# Fitting a nanobody to a charged helical surface

Charged and oily side chains lay side by side at this site on a TetR family transcriptional regulator from Psychrobacter. A binder had to cover the nonpolar surface without stripping water from charges it could not pair. Every structure and binding effect described here was computed rather than measured.

Target sequence: MDARTKILNAASELFLEGGGDALSVRAISKRAGLSTIGIYSHFQGKQGILDALYIEGFNLVREAMDVIPEGRANKEQVLEACLGYLNVGEKYEAHYRLIFGESDAGYQPSIEAIAARDSAFSKLVRVAGSYLLEDASVTQRRQIALDIWAIVHGYVSISHHVVFADELELDWKTMALRVVEVQLDASDLTKAKYQ

Starting nanobody: QVQLVESGGGLVQPGGSLRLSCAASGFRFELFAMNWVRQPPGKGLEWVSDISDDGSSTTYADSVEGRFTIIRDNDKKMVYLQMTSLKTEDTAVYYCARGIRLRGSSKDSYLLRYEGQGTQVTVSS

Here is the predicted structure of the unmutated complex.
Amino acid sequence: MDARTKILNAASELFLEGGGDALSVRAISKRAGLSTIGIYSHFQGKQGILDALYIEGFNLVREAMDVIPEGRANKEQVLEACLGYLNVGEKYEAHYRLIFGESDAGYQPSIEAIAARDSAFSKLVRVAGSYLLEDASVTQRRQIALDIWAIVHGYVSISHHVVFADELELDWKTMALRVVEVQLDASDLTKAKYQ
Amino acid sequence: QVQLVESGGGLVQPGGSLRLSCAASGFRFELFAMNWVRQPPGKGLEWVSDISDDGSSTTYADSVEGRFTIIRDNDKKMVYLQMTSLKTEDTAVYYCARGIRLRGSSKDSYLLRYEGQGTQVTVSS
Repeated sequence: MDARTKILNAASELFLEGGGDALSVRAISKRAGLSTIGIYSHFQGKQGILDALYIEGFNLVREAMDVIPEGRANKEQVLEACLGYLNVGEKYEAHYRLIFGESDAGYQPSIEAIAARDSAFSKLVRVAGSYLLEDASVTQRRQIALDIWAIVHGYVSISHHVVFADELELDWKTMALRVVEVQLDASDLTKAKYQ
Repeated sequence: QVQLVESGGGLVQPGGSLRLSCAASGFRFELFAMNWVRQPPGKGLEWVSDISDDGSSTTYADSVEGRFTIIRDNDKKMVYLQMTSLKTEDTAVYYCARGIRLRGSSKDSYLLRYEGQGTQVTVSS
């Protein structure tokens, strides 16, 4: 395992244990088993480590939505993208909480980190928005993407906060996908109603 | 970019054994549950088995339980299906697929992504 990976893993562990307040170059150095000089050679301090985790988190989300529709997305393709998102939230809790969570207090993302965020959201708009008919506006496409994001984000967030993992472990990703499916069905009916 | 390549099929006598392989690339393999699905001659797709993302949970169709074992290797990005006690009704094209079962609908369904050509298993004397 290379030094960059050791540093990021140490930071992720500390973040899950105590949030942003638990992160310092000294604490990360101790956990990673590297000198503080070694940390600075890779990341330019705490800011650089947080930016790297933030960028990695949004890239994970964007890459997990690995659907490329030809023309309009069908329902199955939107659900595939959502499954990728939910899997990132389940497997990469530290990244997820950094990029979307309440544990993001005090961190100010760099311009590159903001670009990664925007790229991930743009991917969601392309996939979810392409579900709508060809005459749908940019505003309508962004709105359905925001609605879908609220659903999947809500389920991931609840999955991180609920004490009884057995209850959620049974069905929570499937339940999230069913609610997304209901939203897609509703958008079909709503569009027909307003035509 | 998502690729799934199946191999290891062939002609085998009833009671024989085969091990199928699926090589995955182009995606974060460790994020996804993996499945084997088969298409017998003249029939639709039939789900065979799944394995959770970390390999800790497996399930099997009733018709293959006790005879087939699904295995994954996340380091090599491989899924395997170890088949034993093969029957003529196991003759099919076998596909690996990424995804999960969608339970709770009026029809049991799967959100599965197929990318490969499959591998032919023929069980005959």

Numbering runs sequentially along each chain, with no antibody scheme, and residues belong to the nanobody unless marked as the target's. Each mutant was built on, and compared with, the best design so far, called the working design.

## Around the acidic patch

The first mutant combined L to Y at position 112 with R to S at position 113. L112 had grazed target E80, while R113 had rested against it and held target D66 by a salt bridge and a backbone hydrogen bond. The substitutions sharply reduced predicted affinity. No reliable pose emerged; lost charge pairing was a plausible cause, though neither change was tested alone.

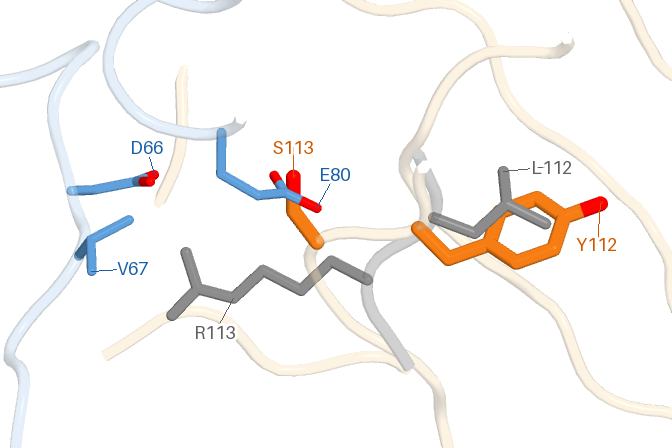
R to S at position 113 and L to Y at position 112, overlaid on the earlier pose, with old side chains gray, new ones orange, and target D66, V67 and E80 blue. The close-ups each come from a single predicted structure, whose polar contacts are dashed; the text follows the consensus of the predictions, so the two can differ.

F to S at position 32 removed a ring lying against target G84. Modelled binding strength shrank greatly, and the nanobody could not be placed with confidence. Glycine leaves a hollow on a helix, which serine was probably too small to cover.

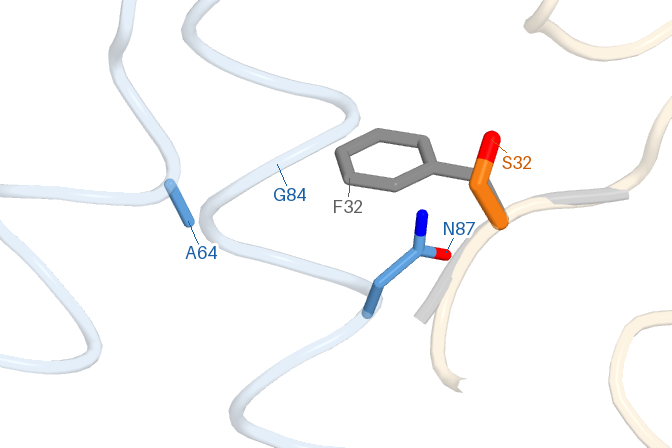
F to S at position 32, overlaid on the earlier pose beside target A64, G84 and N87.

R to Y at position 98 replaced a salt-bridge partner of target D66 and E80. Predicted engagement fell steeply. The pose became uncertain, presumably because a neutral ring could not offset those acids.

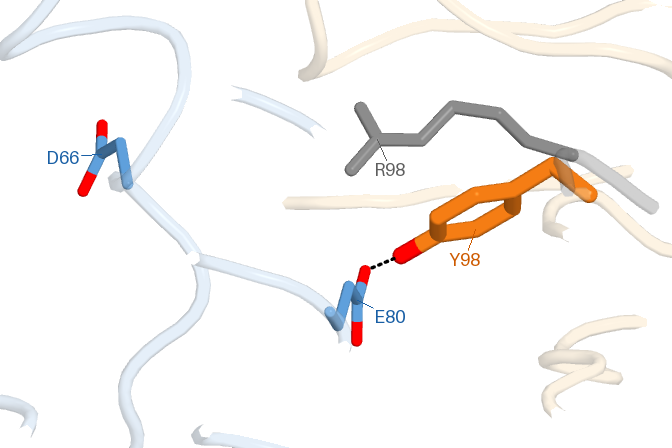
R to Y at position 98, with target D66 and E80.

## The long third loop

S to G at position 106 altered a residue with no lasting target contact. The computed verdict was beneficial, and this became the working design. Glycine made no steady contact either, while R103 lost its backbone hydrogen bond to target R178 and L111 left target E76. The contacts did not explain the gain; glycine may have eased a turn.

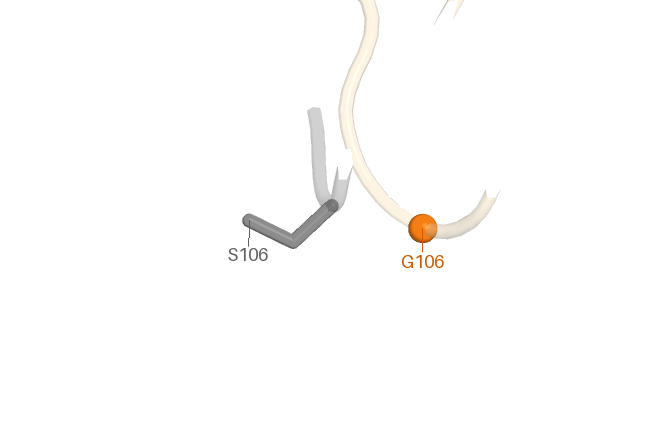
S to G at position 106, with the old binder overlaid on the new pose.

Next came I to V at position 100, R to K at position 103 and G to Q at position 104. I100 had leaned on target L83, R103 had brushed target D171, T174 and R178, and G104 had skimmed the last. The mutant was predicted to underperform badly. V100 still met target L83, K103 lost touch, and Q104 grazed target T174 and R178, changes too modest to explain the drop.

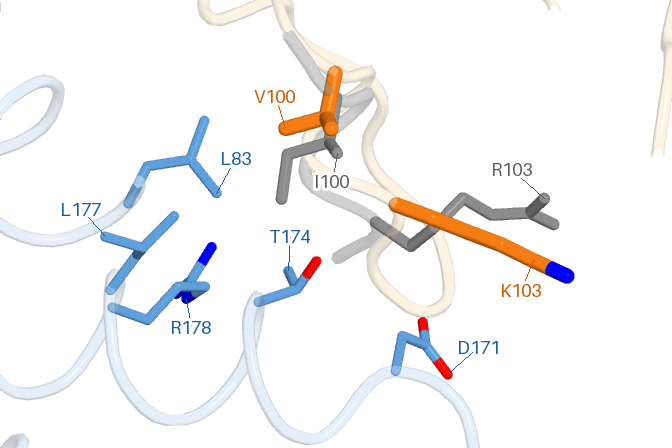
I to V at position 100 and R to K at position 103, with target L83, D171, T174 and R178.

Another mutant carried E to D at position 30, I to L at position 100 and S to G at position 109. The old residues had touched target K91, L83 and, faintly, R178, respectively. The prediction was a loss of affinity. Yet D30 formed a salt bridge and backbone hydrogen bond with target K91, and L100 also reached target K173 and T174, though G109 lost contact. Added contacts evidently did not guarantee improvement.

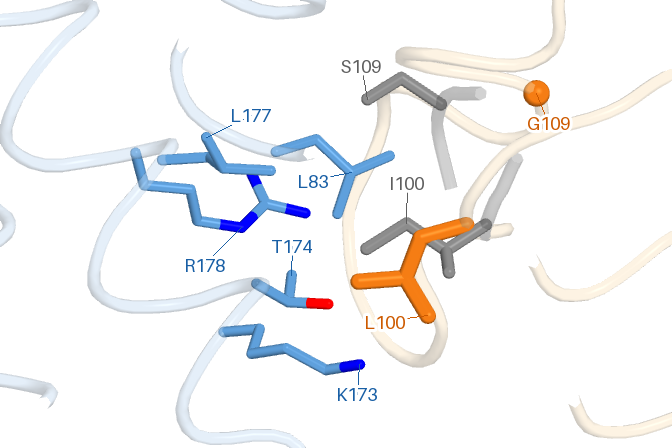
I to L at position 100 and S to G at position 109, with target L83, K173, T174 and R178.

L to T at position 102 accompanied L to N at position 111. L102 had touched target T174 and made a backbone hydrogen bond to target R178; L111 had covered target L79, E80 and L83. The pair reduced predicted affinity. The pose shifted, leaving T102 grazing target D66 and I68 and N111 unengaged, which suggested that one or both leucines had anchored the loop.

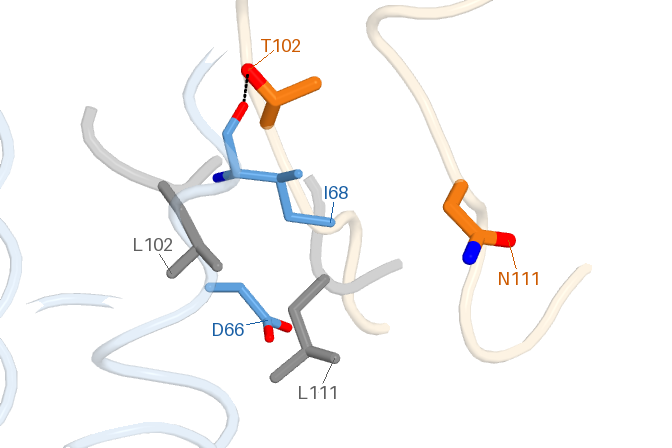
L to T at position 102 and L to N at position 111, with target D66 and I68 and the old binder overlaid on the new pose.

## The first loop and its neighbors

F to W at position 32 enlarged the ring over target G84. Computed binding strength shrank. W32 also reached target E80 and L83, R98 regained a salt bridge to target E80, and L111 traded that residue for target E76. The larger ring may have crowded its neighbors in this background.

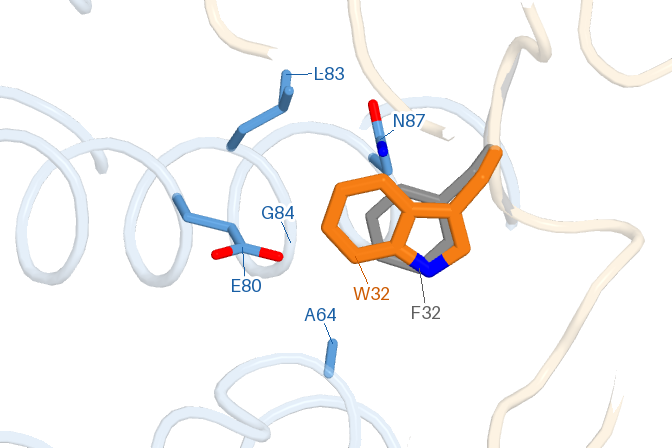
F to W at position 32, with target E80, L83 and G84.

L to D at position 31 changed a residue nestled among target N87, V88, K91 and Y92, with a backbone hydrogen bond to the first. Predicted engagement dropped far below that of the working design. No dependable pose remained, probably because burying a carboxylate there was costly.

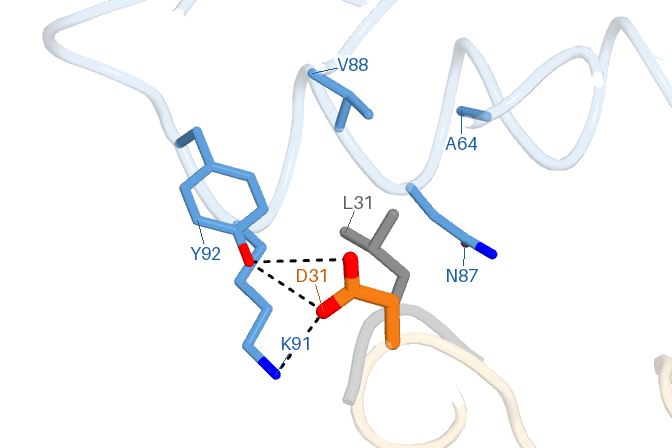
L to D at position 31, with target N87, V88, K91 and Y92.

R to K at position 98 came with K to S at position 107. R98 had paired with target D66, whereas K107 had no steady partner. The computed verdict was favorable, and both were carried forward. K98 bridged target D66 and E80, S107 stayed free, and F27 met target D66 as R113 lost its bridge there. Keeping a cation at 98 likely suited the acids, but either substitution could have supplied the gain.

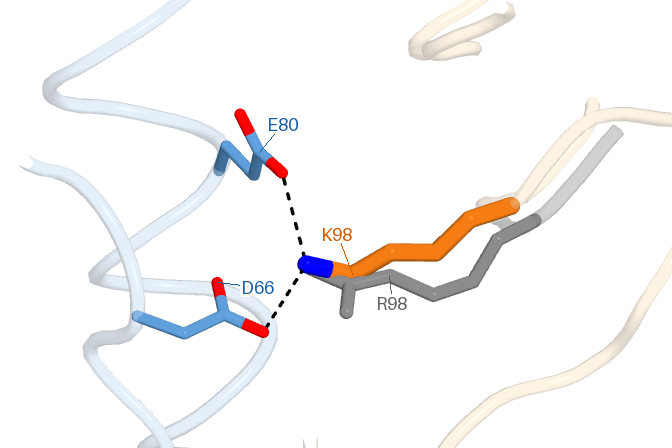
R to K at position 98, with target D66 and E80.

E to D at position 30, F to W at position 32 and K to R at position 98 followed together. E30 had made a backbone hydrogen bond to target K91, F32 had covered target L83 and G84, and K98 had bridged target D66 and E80. The mutant was predicted to outperform the working design and replaced it. Those contacts persisted, R28 gained a hydrogen bond to target Y92, and R113 again bridged target D66. Tryptophan alone had hurt earlier, so its effect probably depended on context.

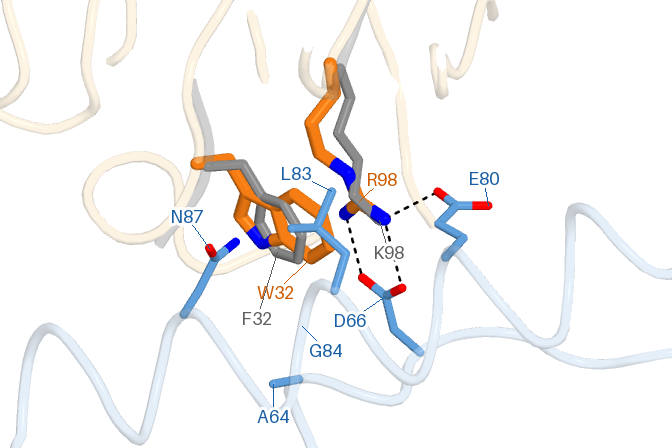
F to W at position 32 and K to R at position 98, with target D66, E80, L83 and G84.

## Packing and charge across both loops

One mutant joined L to Q at position 31, W to H at position 32 and R to N at position 113. L31 had occupied the pocket by target V88, W32 had covered target L83 and G84, and R113 had bridged target D66 and E80. The substitutions greatly reduced expected affinity. No convincing pose survived, plausibly because nonpolar surface and charge were removed together.

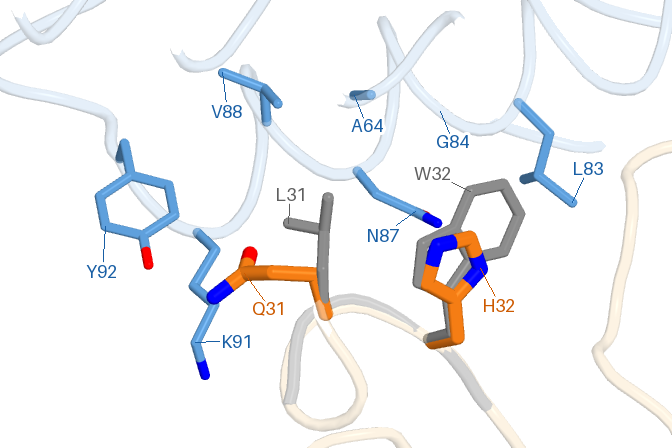
L to Q at position 31 and W to H at position 32, overlaid on the earlier pose near target L83, G84, V88 and Y92.

R to L at position 28 was paired with L to H at position 31. R28 had lain against target L60 and hydrogen-bonded to target Y92, which L31 also touched. Modelled binding strength shrank drastically, leaving the placement unresolved. Leucine could not supply that hydrogen bond, and histidine may have fitted the pocket poorly.

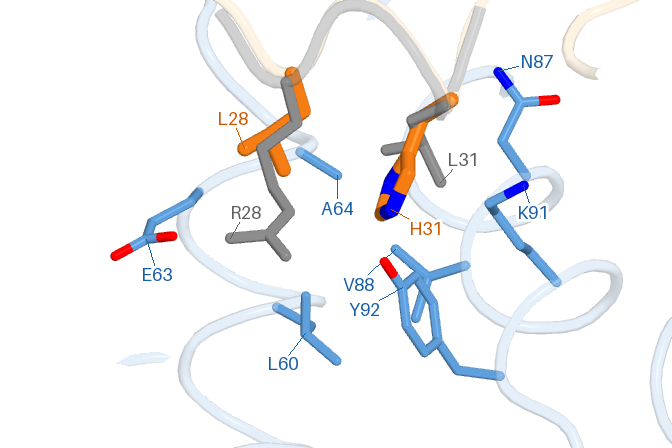
L to H at position 31 and R to L at position 28, overlaid on the earlier pose near target L60, V88 and Y92.

R to Q at position 98 and R to K at position 113 replaced both partners of target D66 and E80. Predicted engagement was much reduced. Q98 held no steady contact and K113 bridged only target E80, apparently leaving target D66 uncompensated.

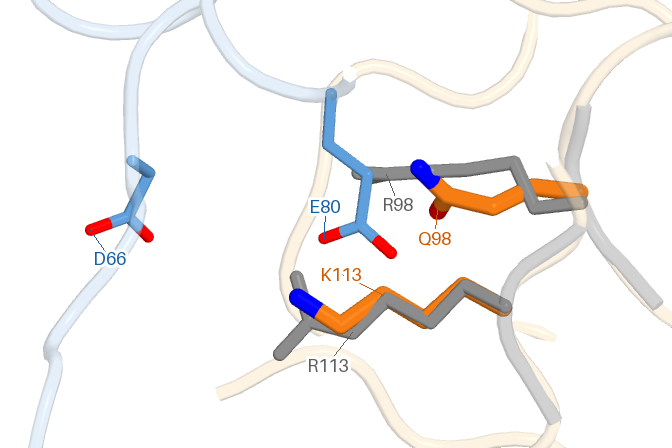
R to K at position 113 and R to Q at position 98, with target D66 and E80.

L to F at position 31 exchanged the leucine lying among target N87, V88, K91 and Y92. The computed verdict was strongly detrimental. F31 kept the backbone hydrogen bond and reached target L60, but no longer pressed against target N87. Shape seemingly mattered here as well as hydrophobicity.

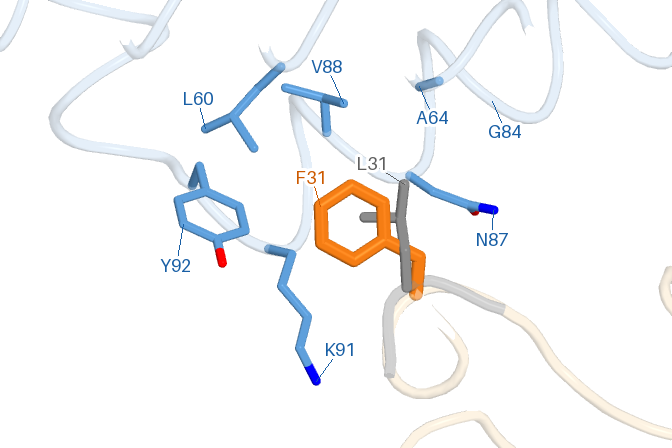
L to F at position 31, with target L60, N87, V88, K91 and Y92.

R to Q at position 101 joined L to Q at position 102 and L to K at position 111. R101 had brushed target T174, L102 had engaged target T174 and R178, and L111 had covered target E76, L79 and L83. The mutant was predicted to fall far short of the working design. None of the new residues held contact, again suggesting that the loop relied on nonpolar anchors.

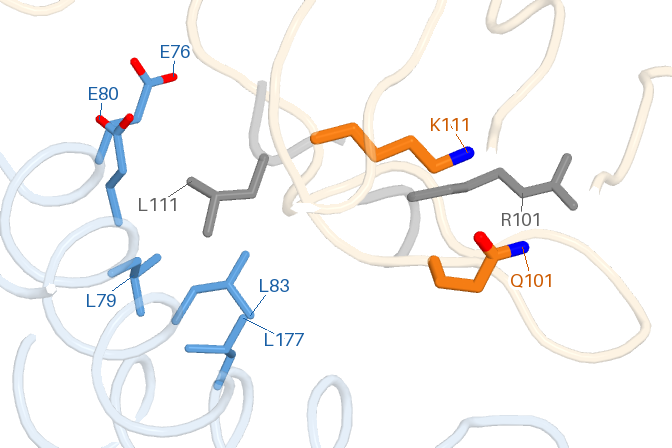
L to K at position 111 and R to Q at position 101, with target E76, L79, E80 and L83.

## The whole interface

The best design carried D30, W32, G106 and S107, and was predicted to bind far better than the start, in a confidently modelled pose.

Final sequence: QVQLVESGGGLVQPGGSLRLSCAASGFRFDLWAMNWVRQPPGKGLEWVSDISDDGSSTTYADSVEGRFTIIRDNDKKMVYLQMTSLKTEDTAVYYCARGIRLRGSGSDSYLLRYEGQGTQVTVSS

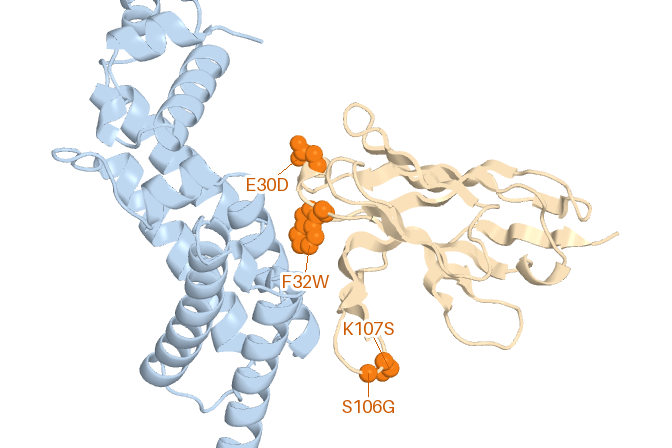
The final complex, with the target pale blue, the binder pale orange and side chains differing from the start as orange spheres.

The predictions favored positive charges facing target D66 and E80: arginine or lysine at 98, and arginine at 113. They favored leucine at 31 beside target V88 and Y92, with R28 nearby, and a large aromatic ring at 32 over target L83 and G84, the better ring depending on context. The third loop did best with aliphatic I100, L102 and L111 against target L83, T174 and L79, and glycine at 106. They disfavored neutralizing the cations, shrinking the ring, making the loop leucines polar, or placing a polar or aromatic side chain at 31.